# Shaping a nanobody against a Xenorhabdus bovienii bacteriophage protein

The nanobody covers a patch of strands and loops on a bacteriophage protein from Xenorhabdus bovienii, where isoleucine, methionine and proline side chains lie among polar and acidic ones. All structures and binding outcomes described here are computed predictions, not measurements.

Target sequence: MASFSGNVVISTEIIFSPQQDYDQAGLMIRLSDKNWIKFSLELEPDKTIKLGTTVTSQGVSDWSGEIIDDISMPITLIAEISSGACLLSMRYGDGLPNTVRITPFIAVKSGDMWAGIYAACPRQSGFVANFENTSMRVIK

Starting nanobody: DVQLQASGGGSVQAGGSLRLSCVASQNITDGDPLGWYRQVPGSQRERVALIAYDKTNYAGSVEGRFTISRDNAKNSIYLQMNNLKPEDSAVYYCRAMIRGDYWGQGTQVTVSS

Co-folded model of the target and the binder:
Amino acid sequence: MASFSGNVVISTEIIFSPQQDYDQAGLMIRLSDKNWIKFSLELEPDKTIKLGTTVTSQGVSDWSGEIIDDISMPITLIAEISSGACLLSMRYGDGLPNTVRITPFIAVKSGDMWAGIYAACPRQSGFVANFENTSMRVIK
Amino acid sequence: DVQLQASGGGSVQAGGSLRLSCVASQNITDGDPLGWYRQVPGSQRERVALIAYDKTNYAGSVEGRFTISRDNAKNSIYLQMNNLKPEDSAVYYCRAMIRGDYWGQGTQVTVSS
């Protein structure tokens, strides 16, 4: 994870190879212990892939998710933080980004905001996702 | 514990073709991401082609000229390279994500003008 302040675009290309239910890979943005955003791919028990978002504000979480199909690798997840909002979008390969979610984003004045790649294997070790071309770029 | 054995490199004149092969020591399934990467000395390894779930992705510099494919029955990954250019000269590495992230040893492709 890398710290940031101000307006940024965070992106990563994911080559997703889940093996067990609920294996996840994506982006995590943390403003504090109680204010964070998770944007990730997840393998579901029926073997579909879910693209999900979790926005936690003041310790209270709001979830969204959609099953994605016709998947092409790599999958690029993008978070743009600007103008008091976080825009979450995704694209396949070299395609155009599609908006997944827009949420209010209340930046902390201390500049103790962190963002980075995220992976989880709730059932066992051995989950594999590769992250390529991960970047965080300041914008104005 | 997956071993990938790459072959098929060589020297060819510009405009020529080569077919790279990569044999995995374990079974490949449709969902396993498989790819070909290349590297010239002094540069970072770059992704050339990727296949998963029968969907393909290519670097812009090779689109229309290269084709990635797989044969699950033979545990094999292929890269058909047509209309080769001197800038395609590199060491080519296969990659397979089969319950882990594995790389082949590389095979040299040299394209002369």
């Amino acid at each position: 994870m890398a710290s940031f302040s101000g307006n940024v675009v965070i992106s990563t290309e994911i080559i997703f190879s889940p093996q067990q239910d609920y294996d996840q890979a994506g982006l995590m943005i943390r403003l504090s212990d109680k204010n964070w955003i998770k944007f990730s791919l997840e393998l579901e028990p029926d073997k579909t892939i879910k693209l999900g978002t979790t926005v936690t504000s003041q310790g209270v979480s709001d979830w969204s998710g959609e099953i994605i199909d016709d998947i092409s690798m790599p999958i690029t997840l993008i978070a743009e933080i600007s103008s008091g909002a976080c825009l979450l979008s995704m694209r396949y390969g070299d395609g155009l980004p599609n908006t997944v979610r827009i949420t209010p984003f209340i930046a902390v004045k201390s500049g103790d905001m962190w963002a980075g790649i995220y992976a989880a294997c709730p059932r066992q070790s051995g989950f594999v996702a590769n992250f390529e071309n991960t970047s965080m770029r300041v914008i104005k | 514990d997956v071993q990938l054995q790459a072959s098929g490199g060589g020297s060819v004149q510009a405009g020529g073709s080569l077919r790279l092969s990569c044999v995995a020591s374990q079974n490949i399934t449709d969902g396993d991401p498989l790819g070909w990467y290349r590297q010239v000395p002094g540069s970072q390894r770059e992704r050339v082609a990727l296949i998963a779930y029968d969907k393909t992705n290519y670097a812009g510099s090779v689109e229309g000229r290269f084709t990635i494919s797989r044969d699950n029955a033979k545990n094999s990954i292929y890269l058909q390279m047509n209309n080769l250019k001197p800038e395609d000269s590199a060491v080519y590495y296969c990659r397979a994500m089969i319950r882990g992230d594995y790389w082949g040893q590389g095979t040299q492709v040299t394209v002369s003008s």

Numbering is sequential along each chain and follows no antibody scheme. Each mutant is built from, and compared with, the incumbent, the best design so far. All changes are in the binder.

## A52Y

A52Y, in CDR2, has a positive predicted effect. Alanine hardly reaches target I71 and M73, whereas tyrosine rests against both, probably burying more hydrophobic surface. The gain comes even though binder R99 leaves target Q19 and binder E63 nears the like-charged target D94. This mutant becomes the incumbent.

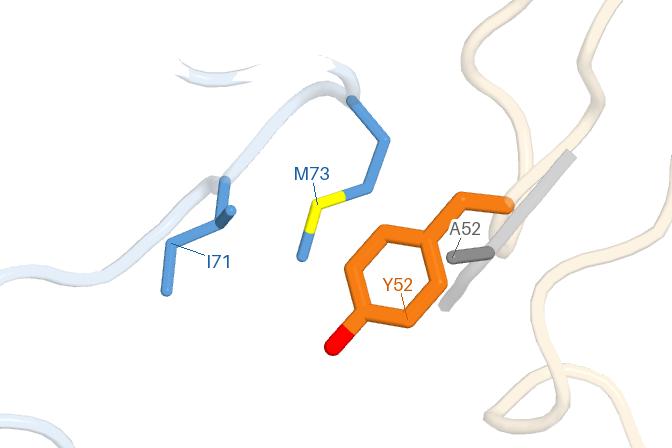
A52Y beside target I71 and M73, with the old side chain gray, the new one orange and target residues blue. Each close-up shows one of several predicted models, with close polar atoms joined by dashes; the text follows the consensus of the predictions, so the two can differ.

## Y52W+N57Q

For the CDR2 pair Y52W+N57Q, the predicted effect is strongly negative. Tryptophan adds target I15, S17 and S72 to its neighbours, and glutamine hydrogen-bonds to target D94. However, binder P33, R47 and L50 lose target S17, P74 and I15, respectively. The larger side chains may displace established packing.

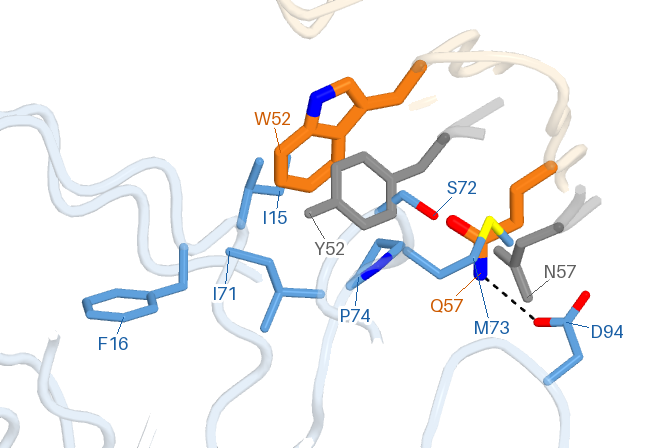
Y52W+N57Q among target I15, I71, S72, M73, P74 and D94.

## P33Q+M97T

P33Q+M97T, spanning CDR1 and CDR3, has a large negative predicted effect. Both original residues lie against target I15 and S17, and the mutant cannot be placed reliably. Polar replacements may cover the isoleucine poorly, though neither change can be blamed alone.

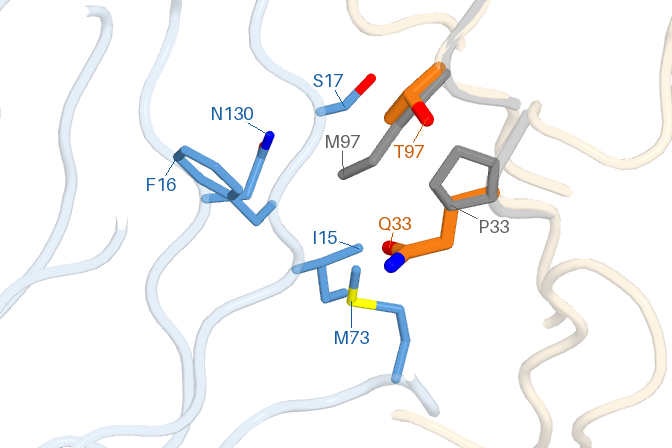
P33Q+M97T laid onto the earlier design's pose, near target I15, S17 and N130.

## T56P+M97I

The predicted effect of T56P+M97I is positive, and both changes carry forward. Isoleucine keeps target I15 and N130 but gives up S17. Binder position 56, in CDR2, has no stable contact before or after, but its neighbour N57 trades packing against target P74 for hydrogen bonds to target S72 and the M73 backbone. Either altered CDR2 geometry or the branched isoleucine could be responsible.

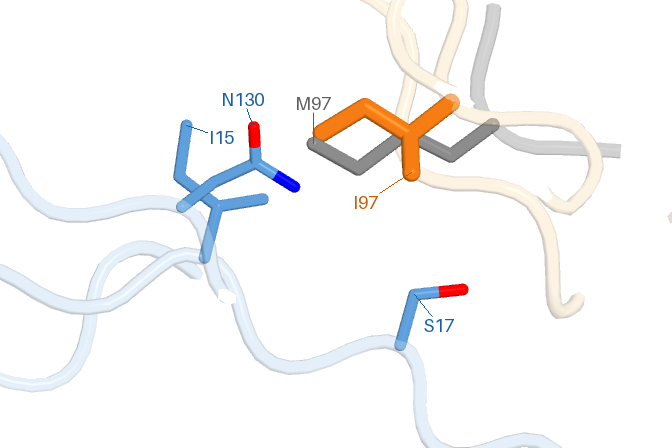
M97I beside target I15, S17 and N130.

## R99L

R99L, in CDR3, is strongly negative in its predicted effect. In this incumbent, R99 lies against target Q19 and makes a backbone hydrogen bond to it; leucine keeps only the packing. Binder framework residue R47 also switches its salt bridge from target E132 to D94, so the cost may extend beyond the loop.

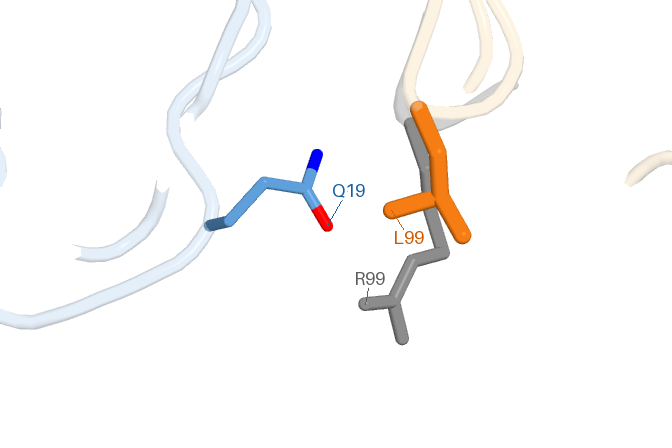
R99L next to target Q19.

## Y52W+R99T

Y52W+R99T gives a sharply negative predicted effect. Tryptophan adds target I49 to I71 and M73, while threonine loses target Q19 and only grazes V128. Binder Y37 and R47 both let go of target E132, a loss that plausibly outweighs the extra packing.

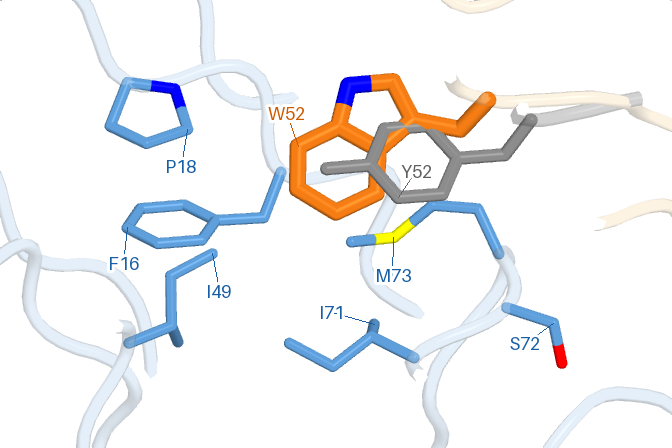
Y52W among target I49, I71 and M73.

## G31Y+D101Q

With G31Y+D101Q, the predicted effect is strongly negative. In CDR1, glycine's faint contact with target S17 gives way to a tyrosine with no lasting partner. In CDR3, glutamine settles against target N130, which aspartate only brushes. Binder N57 loses its hydrogen bond to target S72 and its contact with G93, which may explain part of the drop.

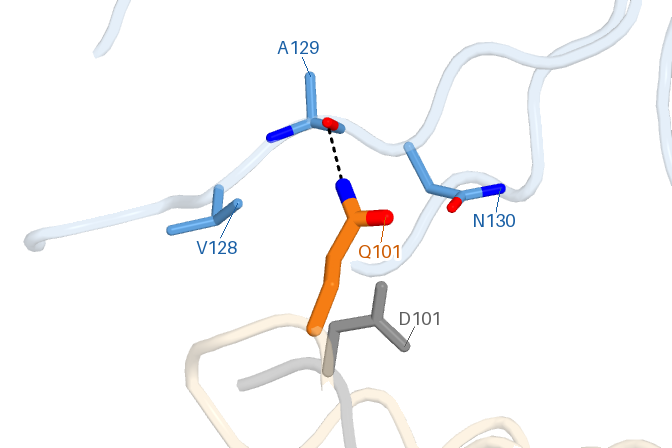
D101Q near target V128, A129 and N130.

## D54T+D101S

The predicted effect of D54T+D101S is about neutral, so the incumbent stays. Binder position 54, in CDR2, still lacks a stable contact, and position 101 still skims target N130. Binder I97 loses that same asparagine at no evident cost. Neither aspartate appears essential.

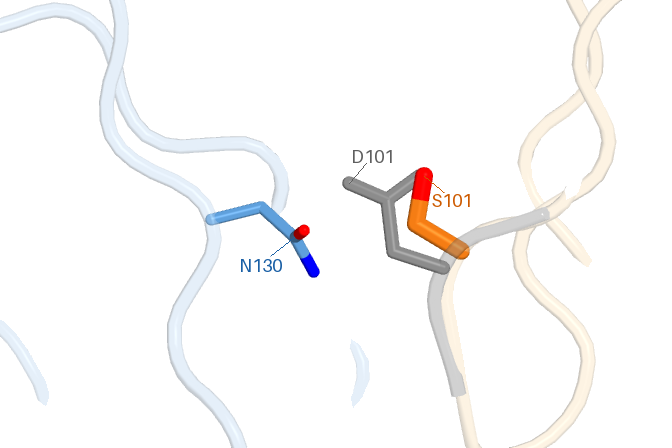
D101S beside target N130.

## R95V+R99I

R95V+R99I, both in CDR3, has a large negative predicted effect. The incumbent's R95 hydrogen-bonds to target N130 and forms a salt bridge with E132, while binder R99 engages target Q19. The mutant has no dependable placement. Removing two positive charges beside an acidic surface is a plausible cause, but their shares cannot be separated.

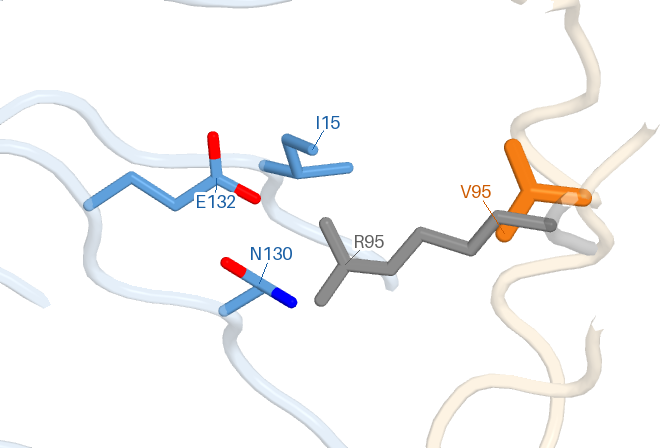
R95V near target I15, N130 and E132.

## Y52F

Y52F removes only a hydroxyl, and its predicted effect is strongly negative. Phenylalanine keeps target I71 and M73 and adds I49. Binder Y37 and R47 again lose target E132, with R47 turning to target D94. The hydroxyl may help set the binder's orientation, although no hydrogen bond from it is seen to explain this.

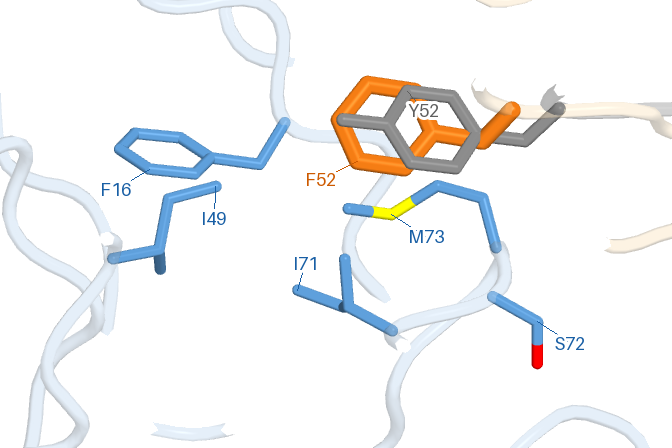
Y52F among target I49, I71 and M73.

## P56A+I97F

P56A+I97F has a positive predicted effect and becomes the incumbent. Phenylalanine retains target I15 and N130 and recovers S17, while binder position 56 remains without a steady partner. A broad ring covering more of this patch is the likelier explanation, though no mutant isolates it.

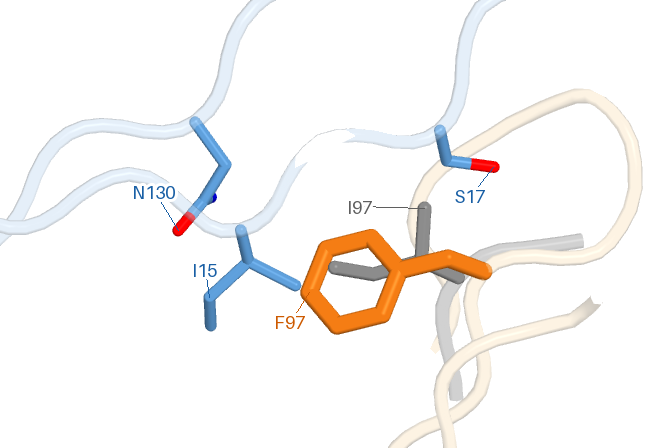
I97F beside target I15, S17 and N130.

## T29S+F97N

For T29S+F97N, the predicted effect is negative. Binder position 29, in CDR1, has no stable contact either way. Asparagine hydrogen-bonds to target N130 but gives up the ring's packing, suggesting that a polar bond does not repay the lost cover over target I15.

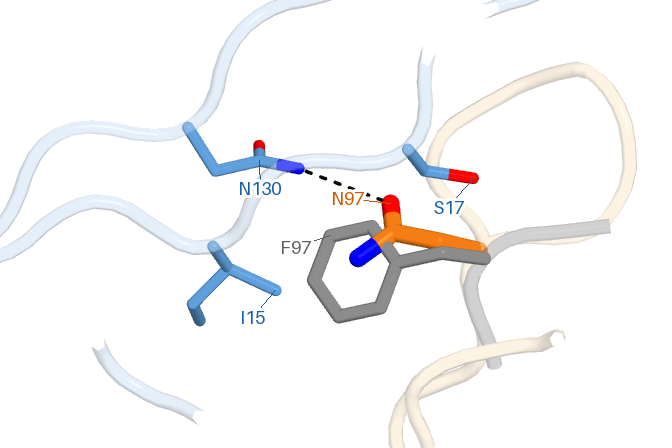
F97N beside target I15, S17 and N130.

## L50W+N57E

The CDR2 changes L50W+N57E have a severely negative predicted effect. In the incumbent, L50 nestles among target I15, M73 and P74, and binder N57 bonds to the target's S72–M73 loop. The mutant's position is uncertain. Tryptophan may overfill the leucine's space, and glutamate may be repelled by nearby acidic residues.

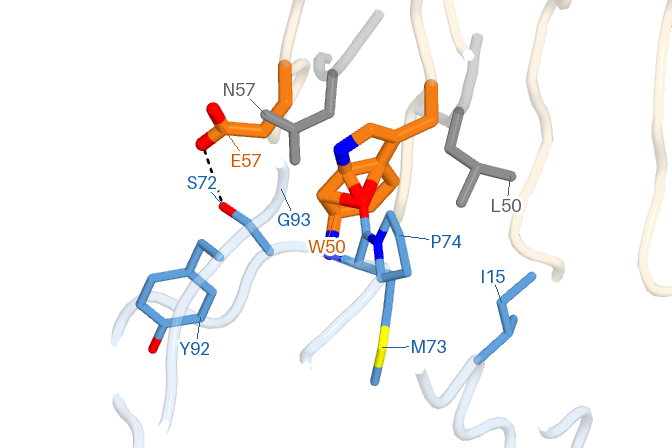
L50W+N57E among target I15, S72, M73, P74 and G93.

## R99A

R99A is essentially neutral in its predicted effect and is not kept. In this incumbent arginine only grazes target Q19, as does alanine. The contrast with R99L, made when the arginine was more engaged, suggests that tolerance depends on the surrounding design, the replacement, or both.

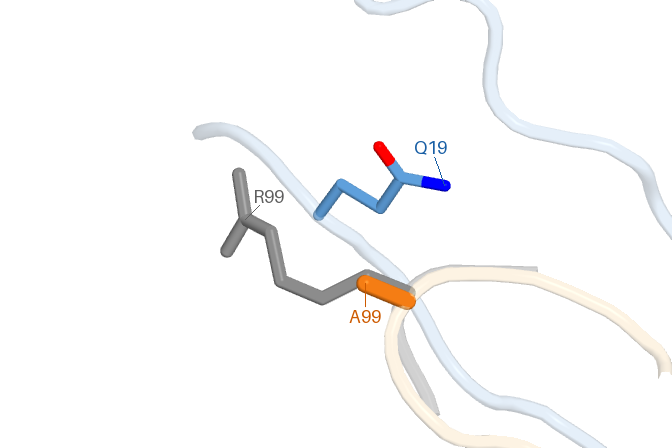
R99A next to target Q19.

## F97N+R99G

A negative predicted effect follows from F97N+R99G. Asparagine touches target S17 and makes a backbone hydrogen bond to it, but loses target I15 and N130. Glycine, like arginine, scarcely meets target Q19. Lost hydrophobic cover again seems likely, perhaps with added loop flexibility.

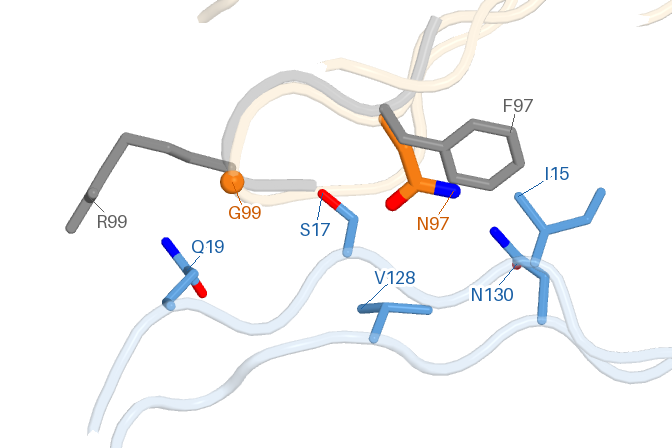
F97N+R99G near target I15, S17, Q19 and N130.

## K55R+N57L

K55R+N57L, in CDR2, has a strongly negative predicted effect. Arginine preserves the salt bridge to target D70 and adds a hydrogen bond to the target's I71 backbone. Leucine lies against target P74, G93 and D94, but its side chain cannot replace asparagine's hydrogen bonds to S72 and M73. That loss may dominate, and binder P33 also leaves target S17.

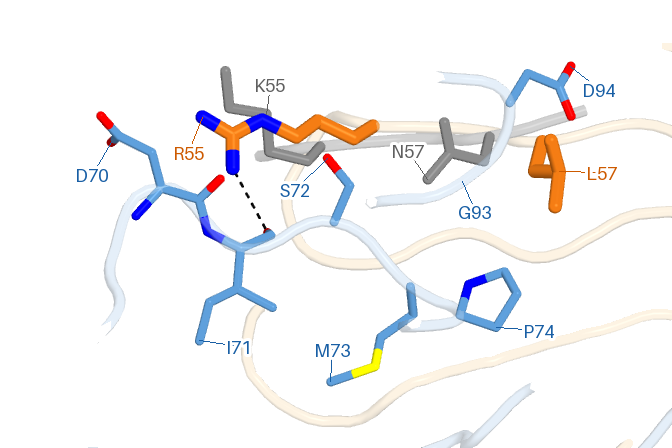
K55R+N57L among target D70, I71, S72, M73, P74, G93 and D94.

## T29D+F97N

The predicted effect of T29D+F97N is negative. Binder position 29 still has no regular partner. Asparagine touches target S17 and hydrogen-bonds to N130, yet misses I15. That contact is lost with all three companion changes to F97N, making it a likely common cause.

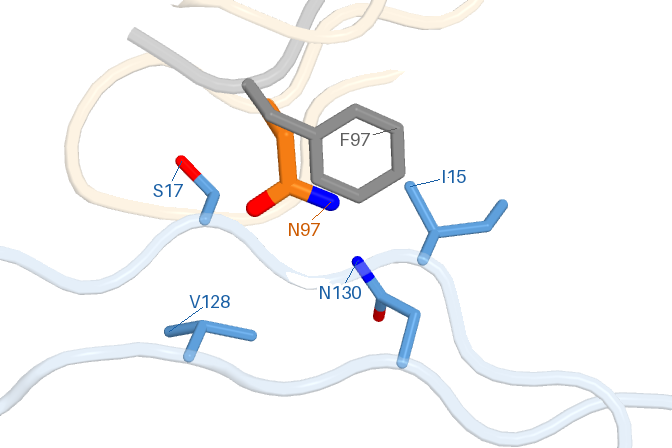
F97N near target I15, S17, V128 and N130.

## Y52W+N57H

Y52W+N57H produces a large negative predicted effect. It replaces both the tyrosine against target I71 and M73 and the asparagine bonded to that loop, and no reliable complex emerges. Two larger side chains may crowd the loop, but there are no new contacts to confirm it.

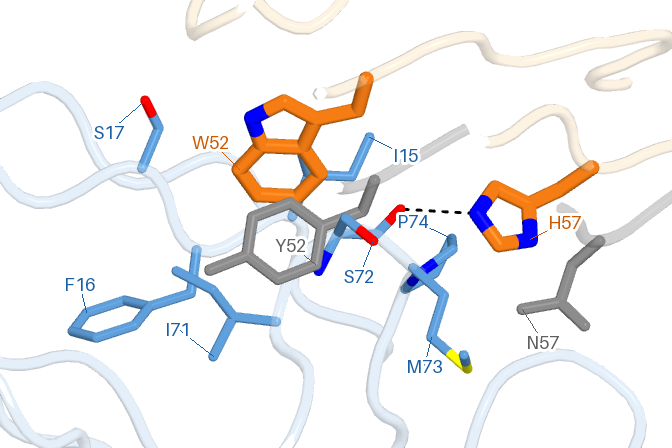
Y52W+N57H among target I15, I71, S72, M73 and P74.

## The final design: A52Y+T56A+M97F

The best design is the incumbent established by P56A+I97F. Relative to the start it carries A52Y+T56A+M97F, with a strongly positive predicted effect and a confidently modelled interface.

Final nanobody: DVQLQASGGGSVQAGGSLRLSCVASQNITDGDPLGWYRQVPGSQRERVALIYYDKANYAGSVEGRFTISRDNAKNSIYLQMNNLKPEDSAVYYCRAFIRGDYWGQGTQVTVSS

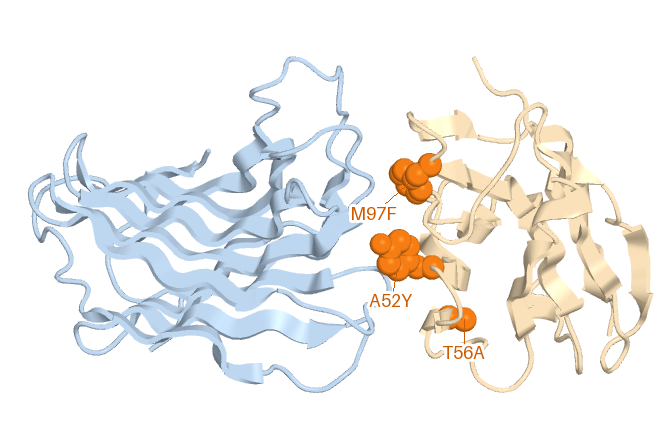
The whole final complex, with the target pale blue, the binder pale orange and the side chains changed by A52Y+T56A+M97F as orange spheres.

## What this target wants

The predictions favor well-fitted hydrophobic cover over target I15, I71, M73 and P74, supplied by binder P33, L50, Y52 and F97. Position 52 does best with tyrosine specifically, and position 97 with a hydrophobic side chain, phenylalanine in the best design.

Around that core, they favor polar partners. Binder Y37, R47 and R95 converge on target E132, and R47 also pairs with target E13. A positive side chain at binder position 55 meets target D70, while asparagine at binder position 57 hydrogen-bonds to target S72 and the M73 backbone. Binder positions 54 and 56 appear more permissive, and tolerance at 99 and 101 varies between mutants.

The predictions argue against phenylalanine at binder position 52 and, on the evidence of paired changes, against tryptophan at 50 or 52, polar residues at 97 and replacing N57. Added contacts deserve caution whenever the framework loses its hold on target E132, since every mutant showing that loss fares far worse.